Design review of a minibinder for a Reticulomyxa filosa guanylate cyclase domain-containing protein

The starting design was a 93-residue minibinder with a short strand and three main helices, set against the C-terminal part of a guanylate cyclase domain-containing protein from Reticulomyxa filosa. All structures and outcomes described here were computed, not measured.

Target sequence: MKLPLKKSRKERQQSTSVLLPSFIANQLLHKSLFDRNNICLKRSFQSATVFQSDLIGFTALSSTVHPSFVVSLLHHFYAKYDHFAAHFNVQKIETIGDAYICVSFGGPTEPVIDFALSVVNVHKQLKDYRIQNILQPGNVSDPINISIRVGIARGNVLGCILGRSCLRFHIFGSALDHAIQLEGKCLPNSILGIHLYMYIIYTCSSLSFFITL

Starting binder sequence: MRRVRLRDLKSGKTYSVDPEELARFAESLAARGDLEALQAAVAVYLIGKLVERGFSPEEIDEAVLEFASEGRNDPGSLRERFEKLKELARRAD

Predicted complex (target, then binder):
């Protein structure tokens, strides 16, 4: 039910579902006006899978081009990631700048891996002249070459809503910390992952496997 | 003896392998010599030897995270690390 259609019949519900996990959104919909002034909701997950990514080469590019092009480029990537996130049923957490973070709460790890493979493929396809023509119609001195690094880790996550006026869903915990570490050491256009019983995914042009205990 | 699952994501096939089979897989990756294969070889070899010696999944997670935090990711450094892991494994009893 949720996968084929989010609750998109109502604009307010649709917006809430995009920015907040449904379990939090439902709790917020049941709170009274007096309760909403100081909201601190939290839920622990012992087997969440976190996807953490960073765009390589994006900061350098963004300093040399117009801001409107930067926005268009991010939209190009994030629209594709959002499509894959919906397809594989992973929860988008937040995107600020060039960071894209997703979580699967309590499900198997394989859909998150499939999501990550699809995301990496977007960046591998930048060598295709048709994609380059879409991104920069006209005369640009250098082709767009933005790689992505991905870290995946499974473990404890605390999901929460903090603050009073701009409610945002946050995650904390070892799975996030580990995903960030793995992303930072990852090769461009590659995935490193760790799970309590599943280790190492290398996704480059020639290698794609994982090991589970 | 502990066996692990190795899944090839391109074919979708899953293999049940023991630590010696993992070591052979790591050697075949190292023989390719490219950066991606060397990085994989070091990680696969490390996991295989820790499984062989009965380390807990938590200890193996920590070792892999330490590996991800250490060293350079150039082919020379990775090959040196791979050979060092093999030497340490031969000396251990």
């Amino acid at each position: 039910m949720k996968l084929p259609l989010k609750k998109s019949r109502k604009e307010r519900q649709q917006s809430t579902s995009v920015l907040l996990p449904s379990f939090i959104a439902n709790q917020l919909l049941h709170k009274s006006l007096f309760d909403r002034n100081n909201i601190c909701l939290k839920r622990s997950f012992q087997s969440a899978t976190v996807f953490q990514s960073d765009l390589i080469g994006f900061t350098a590019l963004s300093s040399t081009v117009h801001p409107s092009f930067v926005v268009s480029l991010l939209h190009h990537f994030y629209a594709k990631y959002d499509h894959f996130a919906a397809h594989f049923n992973v929860q988008k957490i937040e995107t600020i700048g060039d960071a894209y973070i997703c979580v699967s709460f309590g499900g198997p790890t394989e859909p998150v891996i499939d999501f990550a493979l699809s995301v990496v493929n977007v960046h591998k396809q930048l060598k295709d002249y048709r994609i380059q023509n879409i991104l920069q119609p006209g005369n640009v001195s250098d082709p767009i070459n933005i790689s992505i690094r991905v870290g995946i880790a499974r473990g404890n996550v605390l999901g929460c809503i903090l603050g009073r006026s701009c409610l945002r869903f946050h995650i904390f915990g070892s799975a996030l910390d580990h995903a960030i570490q793995l992303e930072g050491k990852c090769l461009p256009n590659s995935i490193l992952g760790i799970h309590l019983y599943m280790y190492i995914i290398y996704t480059c042009s020639s290698l794609s496997f994982f090991i589970t205990l | 003896m502990r066996r692990v699952r190795l899944r090839d994501l391109k074919s979708g096939k899953t293999y049940s392998v023991d630590p010696e089979e993992l070591a052979r897989f790591a050697e075949s990756l190292a023989a390719r010599g490219d950066l991606e294969a060397l990085q994989a070889a070091v990680a696969v070899y490390l996991i295989g030897k820790l499984v062989e010696r009965g380390f807990s999944p938590e200890e193996i997670d920590e070792a892999v995270l330490e590996f991800a935090s250490e060293g350079r990711n150039d082919p020379g450094s990775l090959r040196e690390r791979f050979e060092k892991l093999k030497e340490l494994a031969r000396r251990a009893d």

The binder's strand paired through backbone hydrogen bonds with target Ser208, Phe210 and Thr212. Its first helix rested on target Leu207 and Phe209, its second crossed Ile200 and Tyr202, and its third reached His178, Leu182, Lys185 and Ile194. Every substitution was made in the binder, and each candidate was compared with the baseline, the best design up to that point.

When p.Leu9Arg and p.Ile47Asp were introduced, predicted binding was impaired, and no reliable pose emerged. Binder Leu9 had lain against target Phe209 and Phe210, and Ile47 against Tyr199, Ile200 and Ile211. Placing charges on these hydrophobic surfaces was probably costly, though neither was tested alone.

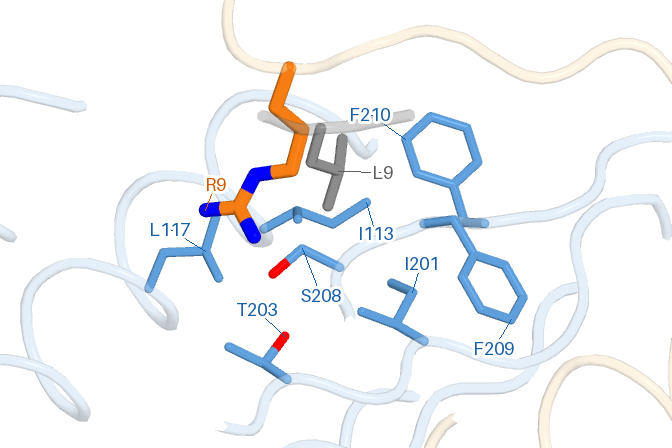
p.Leu9Arg laid onto the earlier pose near target Ser208, Phe209 and Phe210, with the old side chain gray, the new one orange and target residues blue. These views use one predicted model apiece and draw its polar contacts as dashes; a bond that most other predictions lack is treated as absent in the text.

Together, p.Arg32Val, p.Ala40Gly and p.Ala68Lys disfavored predicted binding and left the pose uncertain. Binder Arg32 had hydrogen-bonded to target Ser206, Ala40 had packed against Tyr202 and Phe209, and Ala68 had grazed Leu182 and Lys185. A lost hydrogen bond, a more flexible second helix or a new positive charge beside target Lys185 could each have contributed.

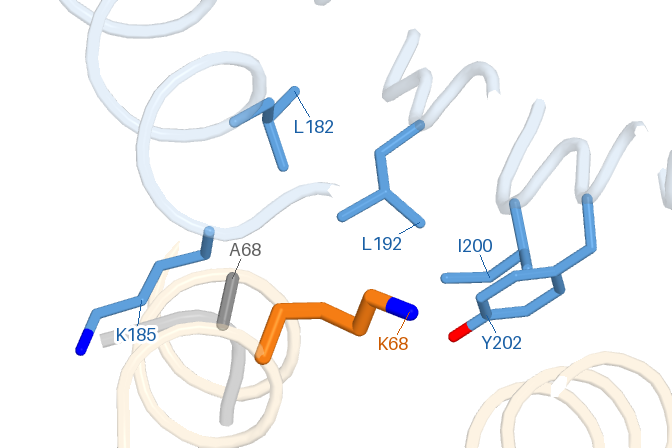
p.Ala68Lys laid onto the earlier pose near target Leu182 and Lys185.

With p.Arg5Gln, p.Glu36Ala and p.Ala43Ile on the binder, predicted binding rose, and this candidate became the baseline. Gln5 kept the backbone bond to target Thr212. Ala36 only brushed target Leu187 and Cys204, where glutamate had packed, while Ile43 retained the contact with Ile200 but not Tyr202. Removing a charge from a nonpolar patch may have helped, but the contacts did not single out a cause.

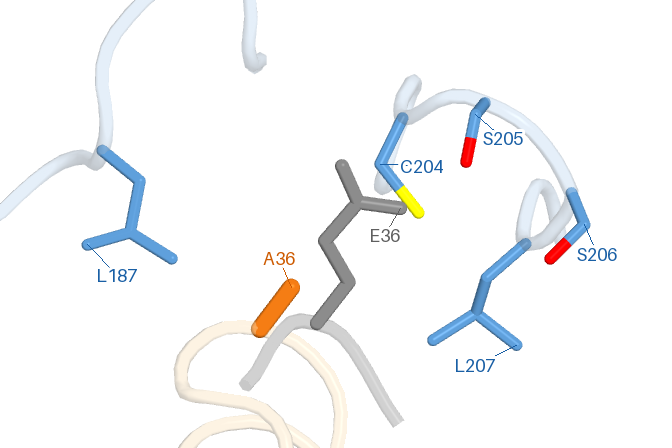
p.Glu36Ala near target Leu187, Cys204 and Leu207.

With p.Ile43Arg and p.Asp61Glu in place, the target was predicted to be engaged far worse, with no dependable pose. Arginine put a long, charged side chain where Ile43 had met target Ile200. Glutamate lengthened a side chain that had fitted against target Ile194 and His195 and bonded to the Leu196 backbone. Either might have disrupted the fit.

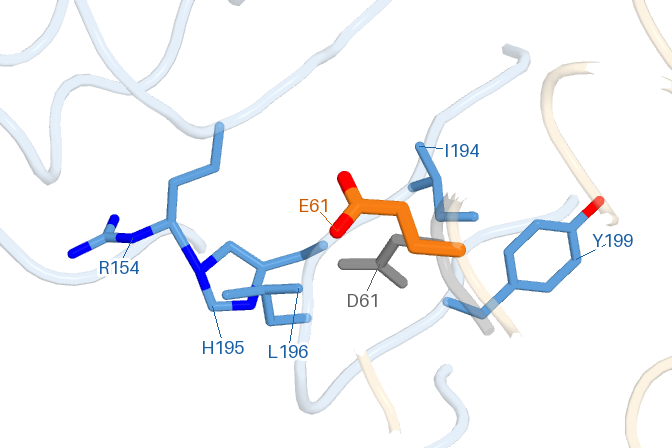
p.Asp61Glu near target Ile194, His195 and Leu196.

The p.Val44Pro and p.Leu65Arg variant was a far weaker predicted binder and could not be placed with confidence. Binder Val44 had packed against target Phe209 and Ile211, and Leu65 against His178, Leu182 and Ile194. Proline likely distorted the second helix, while arginine brought charge to a largely hydrophobic site.

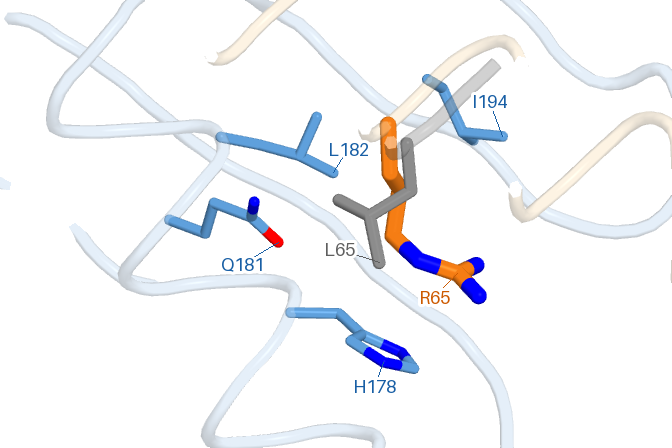
p.Leu65Arg near target His178, Leu182 and Ile194.

Introducing p.Lys10Met left predicted binding about the same, and the baseline stood. Both side chains merely skimmed target Ser208 from a binder loop, suggesting that the charge mattered little there.

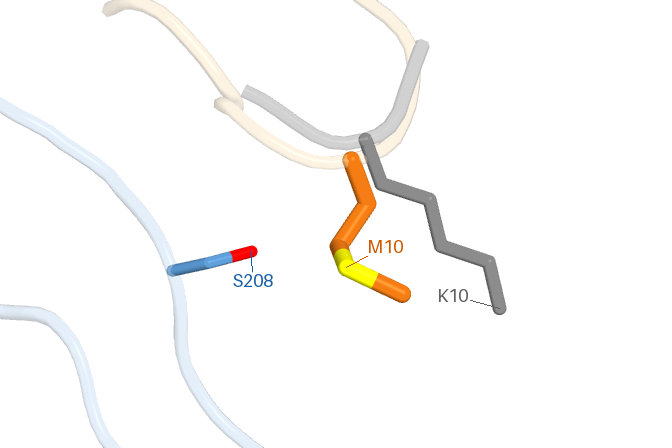
p.Lys10Met beside target Ser208.

The pair p.Arg7Phe and p.Asp61Trp strongly disfavored predicted binding and yielded no trustworthy pose. Binder Arg7 had both paired with and packed against target Phe210. Tryptophan replaced the small Asp61 beside target His195, plausibly crowding the site and sacrificing its hydrogen bond, though the two effects could not be separated.

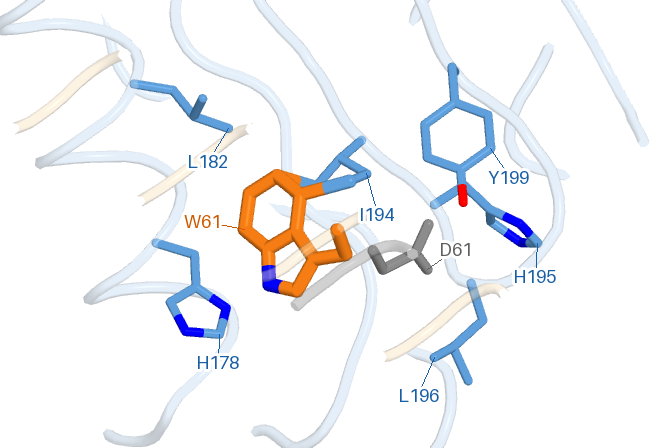
p.Asp61Trp near target Ile194, His195 and Leu196.

With p.Ala68Val alone, predicted binding went up, and the substitution was carried forward. Alanine on the third helix had scarcely reached target Lys185, whereas valine packed against it. The added methyl groups probably filled space along the nonpolar stem of the lysine.

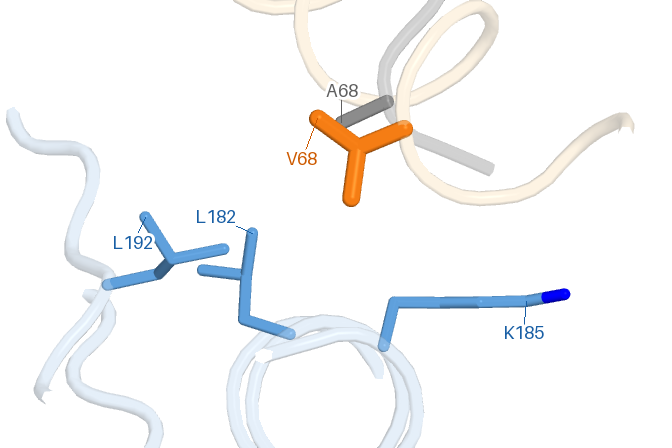
p.Ala68Val near target Leu182, Lys185 and Leu192.

With p.Leu9Ile and p.Asp61Val in place, modelled engagement was worse than the baseline's. Ile9 kept the leucine's contacts, including target Phe209 and Phe210. Asp61, which in this baseline hydrogen-bonded to target Tyr199, gave way to a valine packing against Ile194 and Tyr197. Binder Ile47 also shifted from target Tyr199 to Ile211. The lost hydrogen bond was the more visible suspect, but was not isolated.

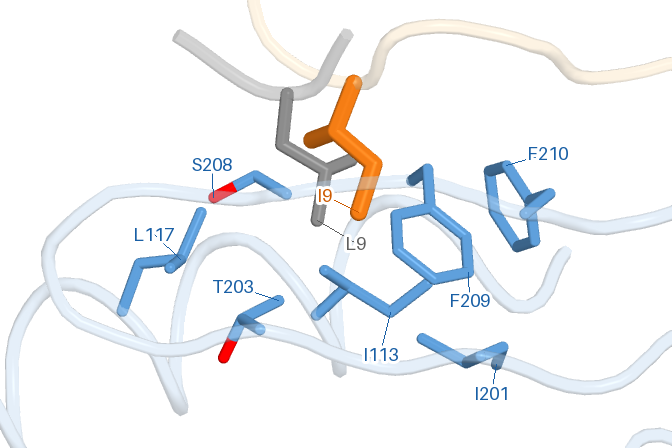
p.Leu9Ile near target Ser208, Phe209 and Phe210.

The p.Leu22Gly variant was predicted to bind more weakly. Leucine on the first helix had packed against target Phe209, and glycine made no lasting contact. Binder Val4 also lost target Ile211, and Gly71 lost its bond to Lys185, although Gln5 gained packing on Thr212. These distant changes suggested that Leu22 helped support the binder's shape.

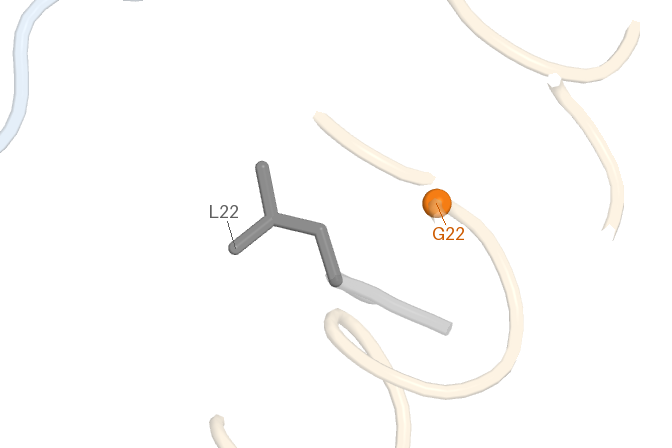
p.Leu22Gly, with the old binder laid onto the new pose and no target residue close enough to be drawn.

When p.Asp61Glu, p.Val68Ala and p.Asn73Gly were introduced, predicted binding was greatly impaired. Glu61 traded the bond to target Tyr199 for one to the Leu196 backbone. Ala68 gave up the packing on target Lys185, and Gly73 lost the asparagine's bond to that residue's backbone. Loosening both holds on Lys185 was a plausible cause, consistent with the earlier gain from valine.

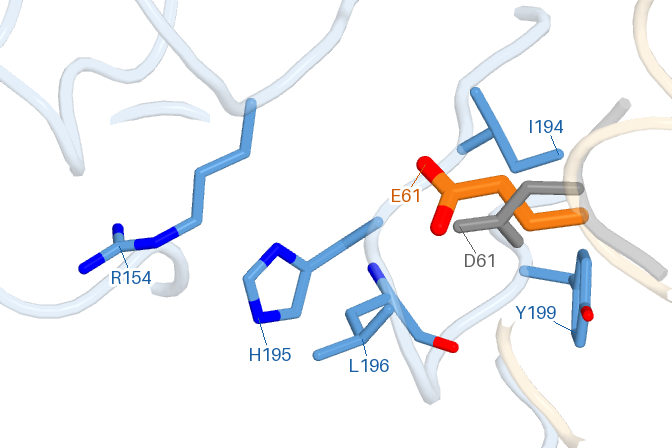
p.Asp61Glu near target Ile194, Leu196 and Tyr199.

Together, p.Leu65Phe and p.Ser69Val strongly favored predicted binding, and both entered the baseline. Phe65 kept target His178, Leu182 and Ile194 and extended to Gln181 and His195. Val69 preserved the backbone bond to target Lys185 and added packing on Gln181. The second helix resettled too: binder Ala36 and Gln39 gained hydrogen bonds to target Tyr202, while packing on Thr203, Ile201 and Tyr199 was lost. The larger nonpolar side chains seemed to cover the target's helix more fully, with the credit belonging to the pair.

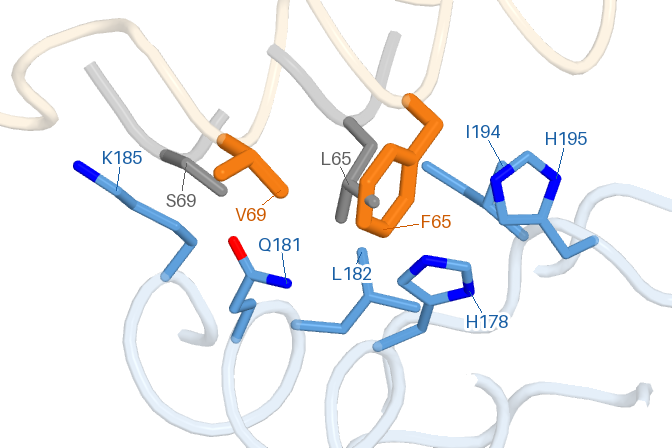
p.Leu65Phe and p.Ser69Val near target His178, Gln181, Leu182, Lys185, Ile194 and His195.

With p.Leu9Met on the binder, predicted binding stayed essentially flat, so leucine was retained. Methionine lost target Ile201 but kept the backbone bond to Ser208 and the packing on Phe209 and Phe210. A flexible hydrophobic side chain apparently served about as well.

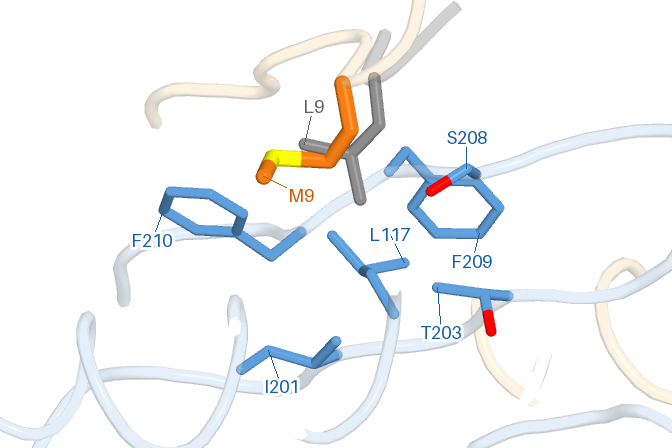
p.Leu9Met near target Ile201, Ser208, Phe209 and Phe210.

With p.Gln5Gly, p.Lys10Gln and p.Glu58Tyr in place, the target was engaged less well in the prediction. Gly5 still paired with target Thr212, but Gln10 lost the bond that lysine made to the Ser206 backbone in this baseline. Neither residue at binder position 58 held a steady contact, and other contacts were both gained and lost. Since methionine had been tolerated at position 10, a strand loosened by glycine was a reasonable, unproven explanation.

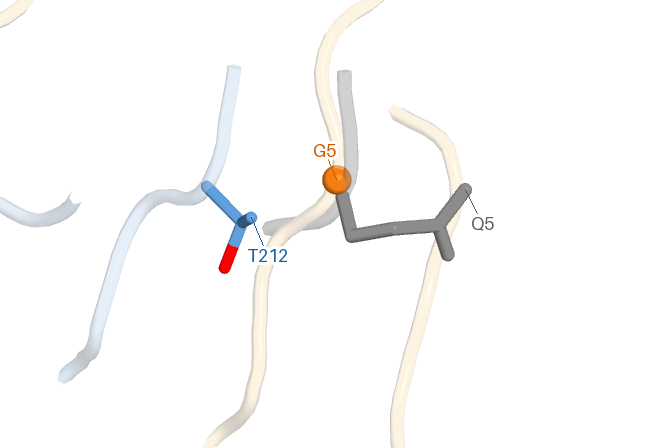
p.Gln5Gly beside target Thr212.

The variant combining p.Leu9Tyr, p.Leu22Ala and p.Glu58Arg was a weaker predicted binder. Tyr9 kept the bond to target Ser208 but left Ile201, Phe209 and Phe210 for Ile113, Leu117 and a hydrogen bond to Asp114. Ala22 lost a faint contact with target Ile211, Arg58 found no stable partner, and binder Val4 lost Ile211. Both the redirected side chain at position 9 and the smaller one at 22 may have hurt.

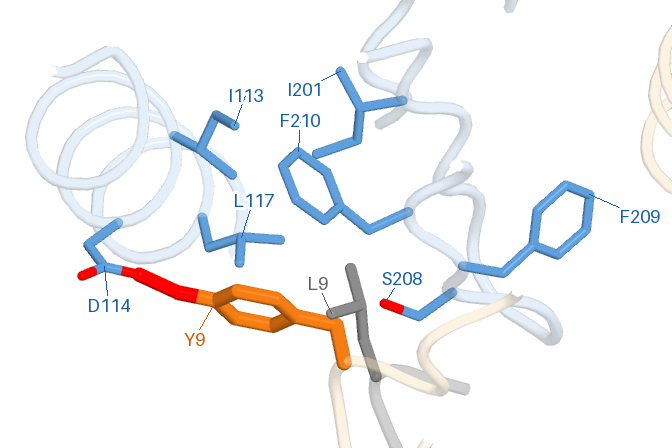
p.Leu9Tyr near target Ile113, Asp114, Leu117, Phe209 and Phe210.

Introducing p.Val4Ala impaired predicted binding. Valine on the binder's strand had packed against target Ile211, which alanine only grazed. A new contact between binder Leu6 and target Phe209 apparently did not compensate.

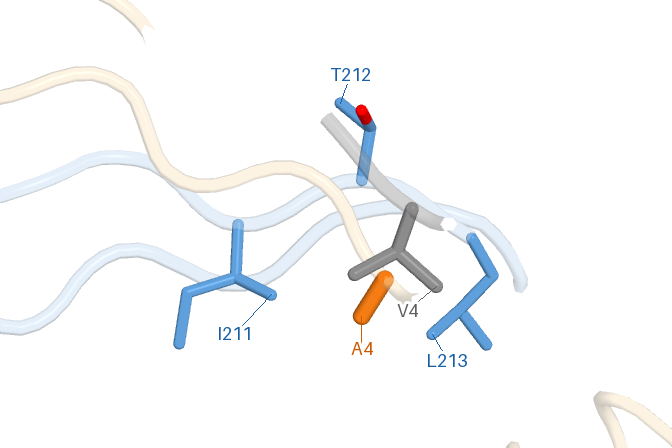
p.Val4Ala near target Ile211, Thr212 and Leu213.

The best design overall carried p.Arg5Gln, p.Glu36Ala, p.Ala43Ile, p.Leu65Phe, p.Ala68Val and p.Ser69Val. It was predicted to bind far better than the starting design, with a confidently modelled interface.

Final binder sequence: MRRVQLRDLKSGKTYSVDPEELARFAESLAARGDLAALQAAVIVYLIGKLVERGFSPEEIDEAVFEFVVEGRNDPGSLRERFEKLKELARRAD

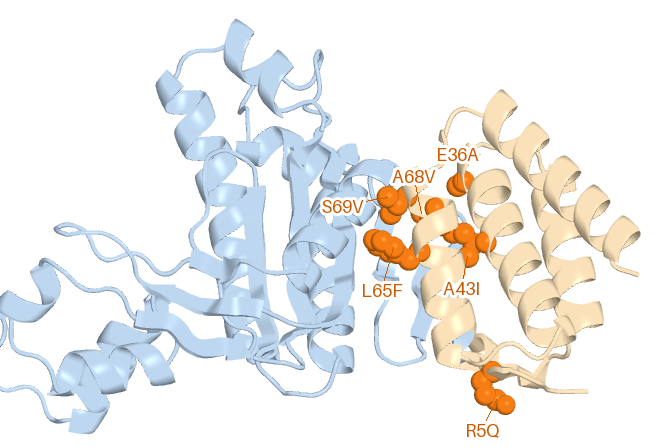
The final complex, with the target pale blue, the binder pale orange and side chains that differ from the start as orange spheres.

The predictions favored a binder that paired its backbone with target Ser208, Phe210 and Thr212 and covered the neighboring hydrophobic surface. That meant valine rather than alanine at binder position 4, leucine or methionine at 9, a supporting leucine at 22, and nonpolar residues at 40, 43, 44 and 47 facing target Ile200, Tyr202 and Phe209. On the third helix they favored valine at 68 and the pairing of Phe65 with Val69, covering the target from His178 to Lys185 along with Ile194. Binder Asp61 and Asn73 appeared worth keeping as hydrogen-bonding residues, though they were only ever changed alongside others. The predictions argued against charges on the hydrophobic face, glycine or proline within the binder's helices, and trimming side chains that already packed against the target.